The starting design is a 72-residue helical minibinder that sits against the C-terminal region of its target, a putative antitoxin of the TIGR02293 family from Cyanophyceae.

Target sequence: MTSSTQLLDILGISGSQGSSLATTKLSDASTRSESDLIRQGLSIESFRQVANYYQLSDAQLSKVLGTSLRTIVRLQKERKPLNATWSDRLYRLARVAAQAQEVFESPQTATSWLRRPNRGLNGSSPIDLLDTDAGTQQVTELLDRIEYGVYS

Starting design: SEAIRRLIERYERNQRNLEQMFQKYMVSEEDLSGGSEEARRSARLHREAFERKRERLRQDFERELEEILRQQ

This is the structural model for those sequences.
Amino acid sequence: MTSSTQLLDILGISGSQGSSLATTKLSDASTRSESDLIRQGLSIESFRQVANYYQLSDAQLSKVLGTSLRTIVRLQKERKPLNATWSDRLYRLARVAAQAQEVFESPQTATSWLRRPNRGLNGSSPIDLLDTDAGTQQVTELLDRIEYGVYS
Amino acid sequence: SEAIRRLIERYERNQRNLEQMFQKYMVSEEDLSGGSEEARRSARLHREAFERKRERLRQDFERELEEILRQQ
């Protein structure tokens, strides 16, 4: 299973082995890129799928995205997507989670690692660094070091 | 033989690297302290991931050793 498949599953966009409407939508080459998906806005369903994956409450994930639970509830009632800023952060959370799941071969181990302070990140928890590109790069490089640095 | 010696040295180095990665980067300092049930559960999860990686190193070593011996 590729990281792209795990990413889509974590976002709740694709089915498992069989085709899904979300997978079909993403495979539409005439209208789809990752930046277009973020610009259109990820759904509240994707928000909830990521919260479930990370074992975070909706309130906790709202804070990670830089918004409030009240705002998330309002968007759900209005059937509106997340804005581009929050969608980008949610996407980063899902991408990093997919990578961590490959490295640790267990969703529970990956989420435990992502949520807890790490010496390789100067005591920061990986999840707290995903609000910026630089922090995300630090986390992805650390995961690469864990997976491949053994062979150096 | 020289090939076997080099293989053993690489395997031993990879094992040391894996142990270092586990201690520094795979487990949190809070989990190493082991105070709460959550910390103990987290430490068990990370230890299991470490053991899976260690078993993969052993399997890779055995496979490469068999290949060298087959060539002799």

The binder's first helix runs along the target's tail around V150 and sets Y25 against target L142, R145 and I146. Its short second helix meets target R116, and its third crosses the target surface from V103 to W113. The structures are computed, and each change in binding reflects how a prediction model rates the variant's interface, with nothing measured. Each trial swaps binder residues in the template, the best design so far.

## Trial 1

Q: Binder L18 rests on target V150, while binder K24 only grazes the target's N118–G120 loop. What do L18->Y and K24->N together do to binding?

A: They greatly weaken predicted binding, and the variant finds no reliable placement on the target. Tyrosine may be too bulky for the space beside V150, but the effects of the swaps cannot be separated.

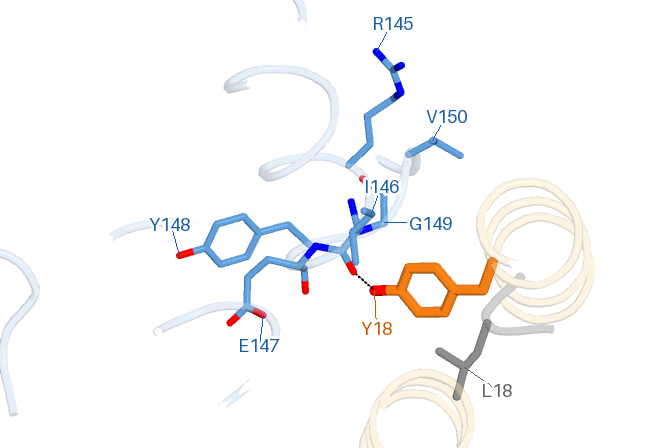
L18->Y near target R145–V150, with the old side chain gray, the new one orange and target residues blue. Throughout, dashed lines are the polar contacts of just the one model drawn; the text goes by what most predictions agree on, which may be fewer bonds.

## Trial 2

Q: Binder N14 also lies against target V150. Is N14->L expected to enhance or reduce affinity?

A: It is expected to do neither. The leucine leans on target Y151 instead, apparently trading one contact for another of similar worth. The template keeps N14.

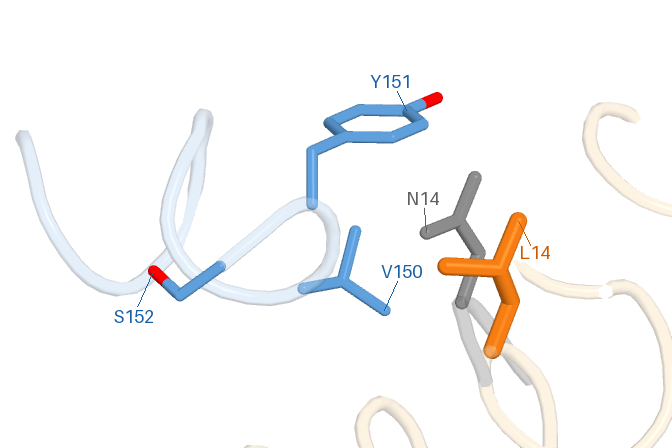
N14->L beside target V150, Y151 and S152.

## Trial 3

Q: Binder L57, in the third helix, covers target V150 and Y151. How does L57->I compare with the template?

A: It probably matches it. Isoleucine reaches the same residues, suggesting that this nonpolar patch accepts either branching pattern. L57 stays.

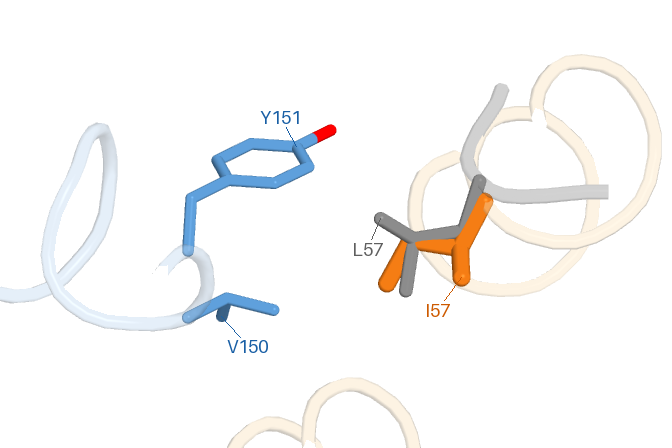
L57->I beside target V150 and Y151.

## Trial 4

Q: Binder L18 touches target V150, and binder L45 lies across target Q108 and T109. What do L18->K and L45->I do to binding?

A: Predicted binding weakens sharply, and no dependable complex emerges. Lysine brings a charge to a nonpolar contact, and isoleucine suits a helix less well than leucine. Trial 1 also replaced L18, which hints that this leucine matters, though neither trial isolates it.

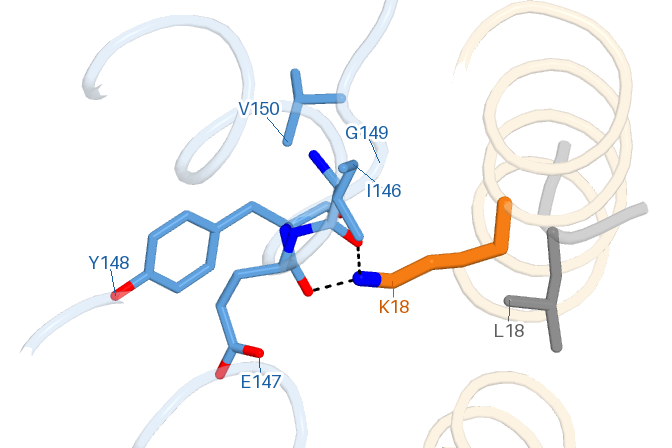
L18->K near target I146–V150.

## Trial 5

Q: Binder Q23, in the first helix, just brushes target R119. Is Q23->Y expected to enhance or reduce affinity?

A: It is expected to enhance it, and Y23 enters the template. The tyrosine itself still hardly reaches R119. Elsewhere, binder E38 settles against target R116 and binder H46 against target F104, while binder N14 leaves target V150. The benefit may come from a subtle repositioning, since the tyrosine's own contacts do not explain it.

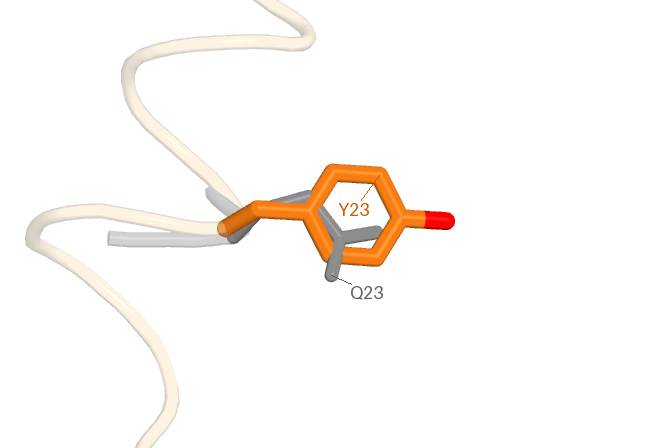
Q23->Y, with no target residue near enough to be drawn.

## Trial 6

Q: Binder M26 nestles against target F104 and I146. How does M26->F compare with the template?

A: It probably underperforms it. Phenylalanine keeps both partners, but binder H46 loses its packing against target F104 and T109, while binder N14 and M21 gain contacts around target V150. The rigid ring may shift the binder where flexible methionine can adapt. M26 stays.

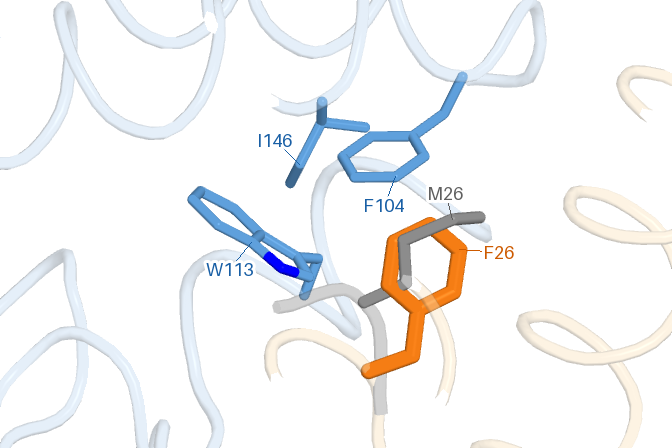
M26->F among target F104, W113 and I146.

## Trial 7

Q: Binder E30, in the second helix, forms a salt bridge with target R116. What does E30->L do to binding?

A: It greatly weakens predicted binding, leaving the binder without a convincing position. Leucine cannot pair with arginine's positive charge, so the likely cost is the lost attraction to R116.

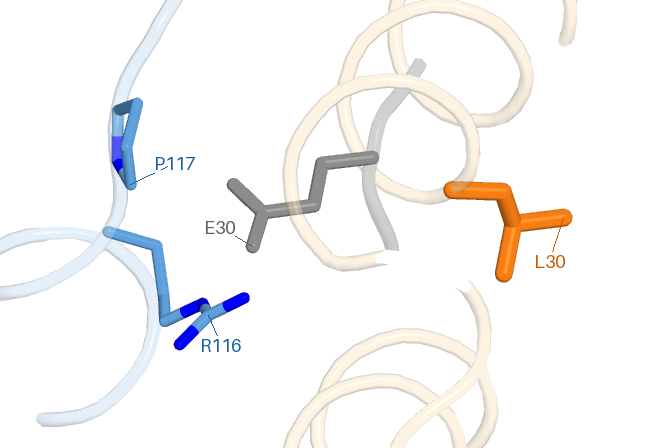
E30->L overlaid on the template's pose, near target R116 and P117.

## Trial 8

Q: Binder Y25 fits against target G120, L142, R145 and I146, and its backbone hydrogen-bonds to target W113 and N118. Is Y25->G expected to enhance or reduce affinity?

A: It is expected to reduce it severely, and no trustworthy bound structure results. Removing the ring probably empties a largely nonpolar pocket. Glycine's flexibility may also loosen the backbone that makes those hydrogen bonds.

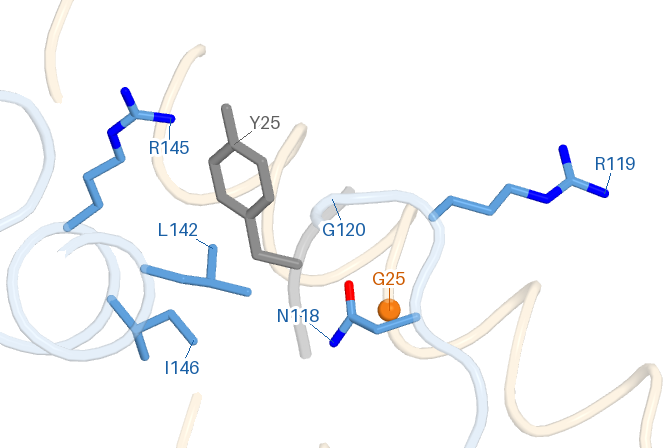
Y25->G among target N118–G120, L142, R145 and I146.

## Trial 9

Q: Binder I8, early in the first helix, makes no lasting contact with the target. How does I8->R compare with the template?

A: It probably matches it. Arginine also stays clear of the target, which likely explains why so different a side chain changes so little. I8 stays.

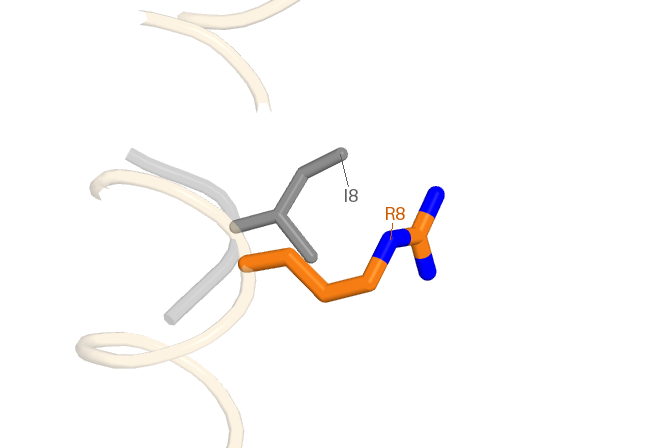
I8->R, with no target residue within drawing range.

## Trial 10

Q: Binder M21 touches target R145 and G149. What does M21->L do to binding?

A: It strengthens predicted binding, and L21 joins Y23 in the template. Leucine keeps those contacts and adds target I146 and V150. Its branched end seems to fill this nonpolar surface better than methionine's unbranched chain.

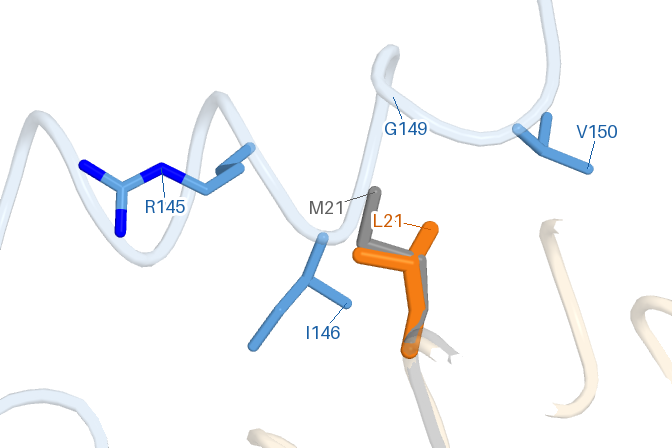
M21->L against target R145, I146, G149 and V150.

## Trial 11

Q: Binder N17 lies against target V150 and hydrogen-bonds to the backbone of V150 and S152. Binder D31 has a salt bridge to target R116. Are N17->H and D31->S together expected to enhance or reduce affinity?

A: They are expected to reduce it greatly. Histidine keeps the V150 interactions but loses the bond to S152, and serine scarcely reaches R116. Binder E38 also stops packing against R116, as does binder H46 against target F104. Either the lost charge pair or the looser hold on the tail could be responsible.

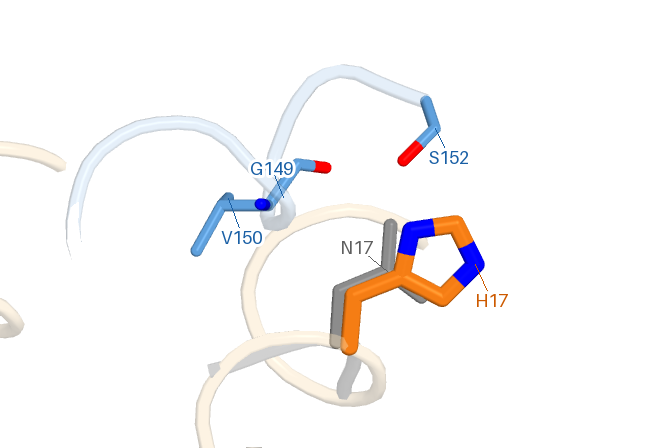
N17->H beside target G149, V150 and S152.

## Trial 12

Q: Binder A49, in the third helix, makes only glancing contact with target F104 and T109. How does A49->R compare with the template?

A: It probably falls far short, and the model cannot place the variant with confidence. Alanine's light contact need not mean there is room to spare: a long arginine may disturb how this helix sits on the target.

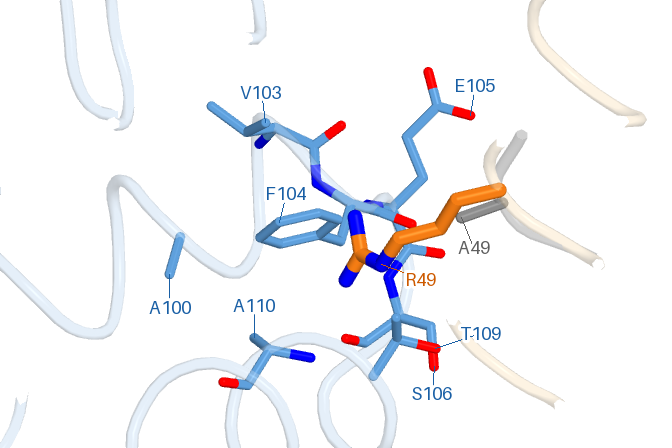
A49->R overlaid on the template's pose, near target V103, F104, E105 and T109.

## Trial 13

Q: Binder E38 lies against target R116 and forms a salt bridge with it. What does E38->R do to binding?

A: It weakens predicted binding by a wide margin. The new arginine puts a positive charge next to R116, so repulsion is the likely cause. Binder E30 pairs with R116 and binder E29 packs against target R119, but the H46 contact with target F104 and the salt bridge from binder R52 to target E105 disappear.

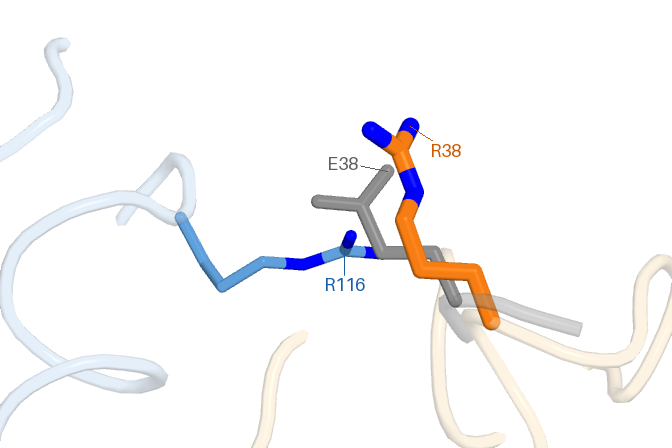
E38->R beside target R116.

## Trial 14

Q: Binder Y25 holds its ring against target G120, L142, R145 and I146. Is Y25->F expected to enhance or reduce affinity?

A: It is expected to do neither. Phenylalanine preserves the packing and the backbone hydrogen bonds to target W113 and N118. Together with trial 8, this suggests that the ring matters and the hydroxyl is dispensable. The template keeps Y25.

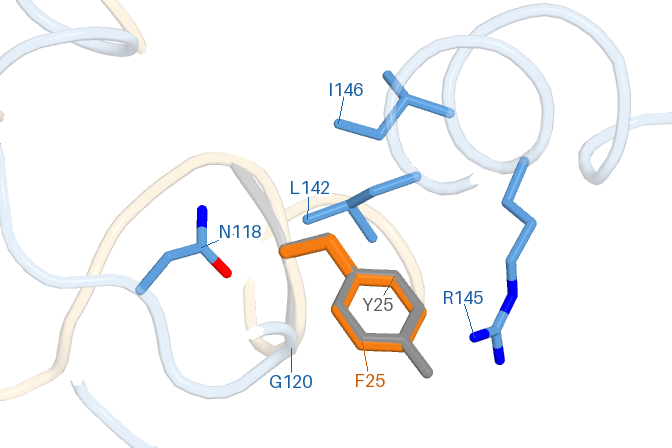
Y25->F among target N118, G120, L142, R145 and I146.

## Trial 15

Q: Binder H46 rests on target F104, T109 and W113, and binder A49 skims F104 and T109. How does the pair H46->F and A49->R compare with the template?

A: It probably performs far worse. F46 keeps histidine's partners and adds target S112. R49 forms salt bridges with target E105 and E147, touches F104 and E105, and hydrogen-bonds to the V103 backbone. However, binder R52 and K53 lose their hydrogen bonds to the target backbone at F104 and V103, and binder E38 no longer packs against target R116. Given trial 12, arginine is the likelier cause, perhaps by displacing its neighbors.

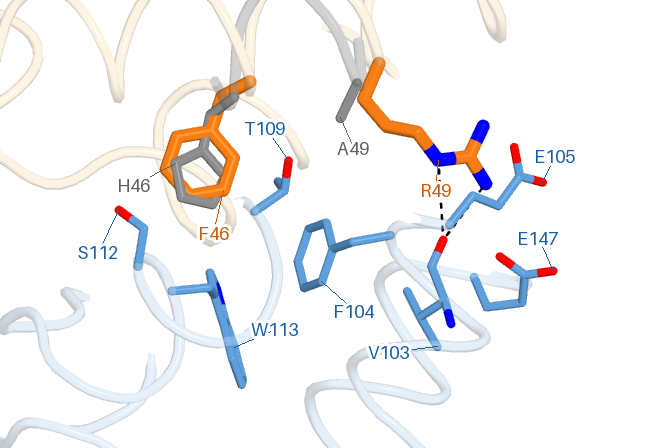
H46->F and A49->R near target V103–E105, T109, S112, W113 and E147.

## Trial 16

Q: Binder A43 has no consistent target contact, and binder A49 lightly touches target F104 and T109. What do A43->L and A49->R do to binding?

A: They greatly weaken predicted binding, with no reliable docked arrangement. A49->R does this on its own, so the trial says little about leucine at 43 except that it offers no rescue.

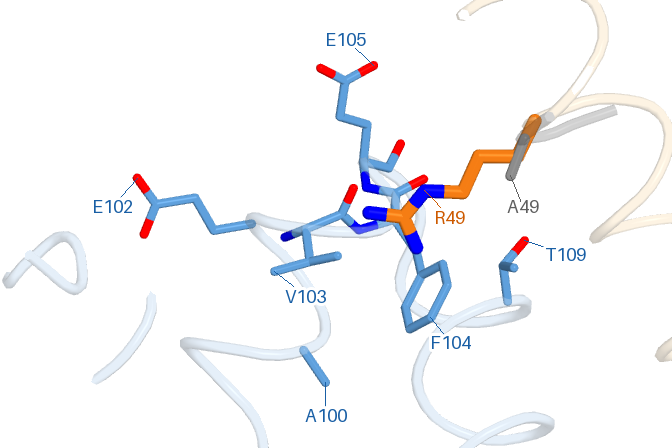
A49->R overlaid on the template's pose, near target A100, E102–E105 and T109.

## Trial 17

Q: Binder E29 forms a salt bridge with target R119, and binder H46 contacts target F104, T109 and W113. Are E29->D and H46->F together expected to enhance or reduce affinity?

A: They are expected to enhance it, and both enter the template. The shorter aspartate keeps the bridge to R119, and binder E30 pairs with target R116. F46 lies on target T109, S112 and W113, no longer on F104. Its nonpolar ring may suit W113 better than histidine does, but neither swap is tested alone, so neither can take the credit.

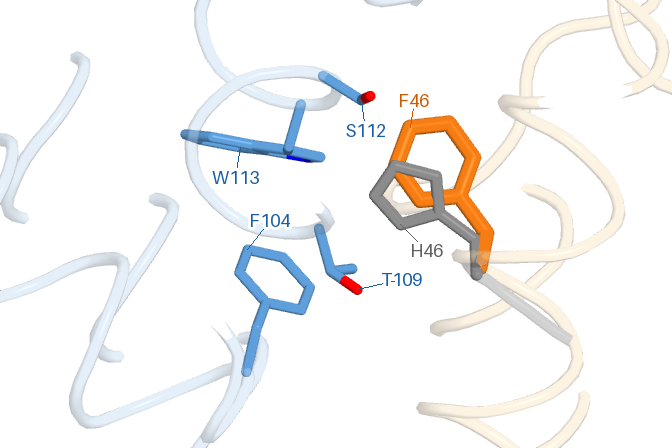
H46->F among target F104, T109, S112 and W113.

## What the target wants

The best design overall carries M21->L, Q23->Y, E29->D and H46->F. Its modelled interface is confident, and it is predicted to bind far better than the starting design.

Final design: SEAIRRLIERYERNQRNLEQLFYKYMVSDEDLSGGSEEARRSARLFREAFERKRERLRQDFERELEEILRQQ

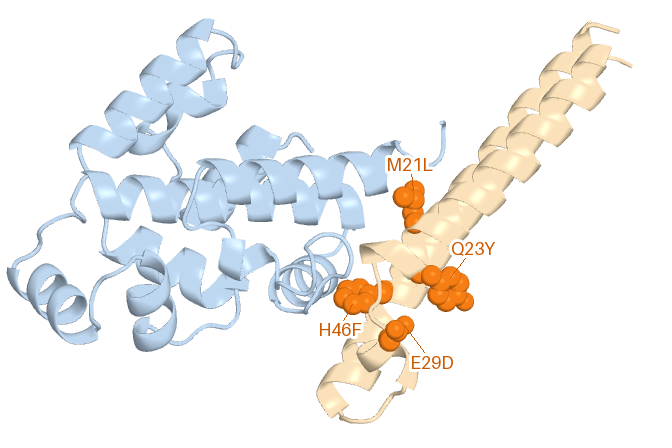
The final complex, with the target pale blue, the binder pale orange and the side chains that differ from the start as orange spheres.

The predictions favor a well-fitted nonpolar center. Binder position 25 wants an aromatic ring, tyrosine or phenylalanine, against target L142, R145 and I146. Leucine is preferred to methionine at 21, and methionine to phenylalanine at 26. Tyrosine is favored at 23 for less obvious reasons, and phenylalanine fits at 46, at least alongside D29. At the target's tail, binder position 57 accepts leucine or isoleucine, while L18 and the hydrogen-bonding N17 seem worth keeping, though both are only tested in paired swaps.

Around that center, the predictions favor acidic binder residues at 30 and 38, and probably 31, facing target R116, with another at 29 facing R119. Binder R52, K53 and R56 meet the target's V103–E105 stretch and E147, although no trial swaps them. Positions 8 and 14 tolerate the changes tried. The changes to avoid are removing the ring at 25, neutralizing or reversing the charges facing R116, and replacing the small alanine at 49 with arginine, even where it makes new salt bridges.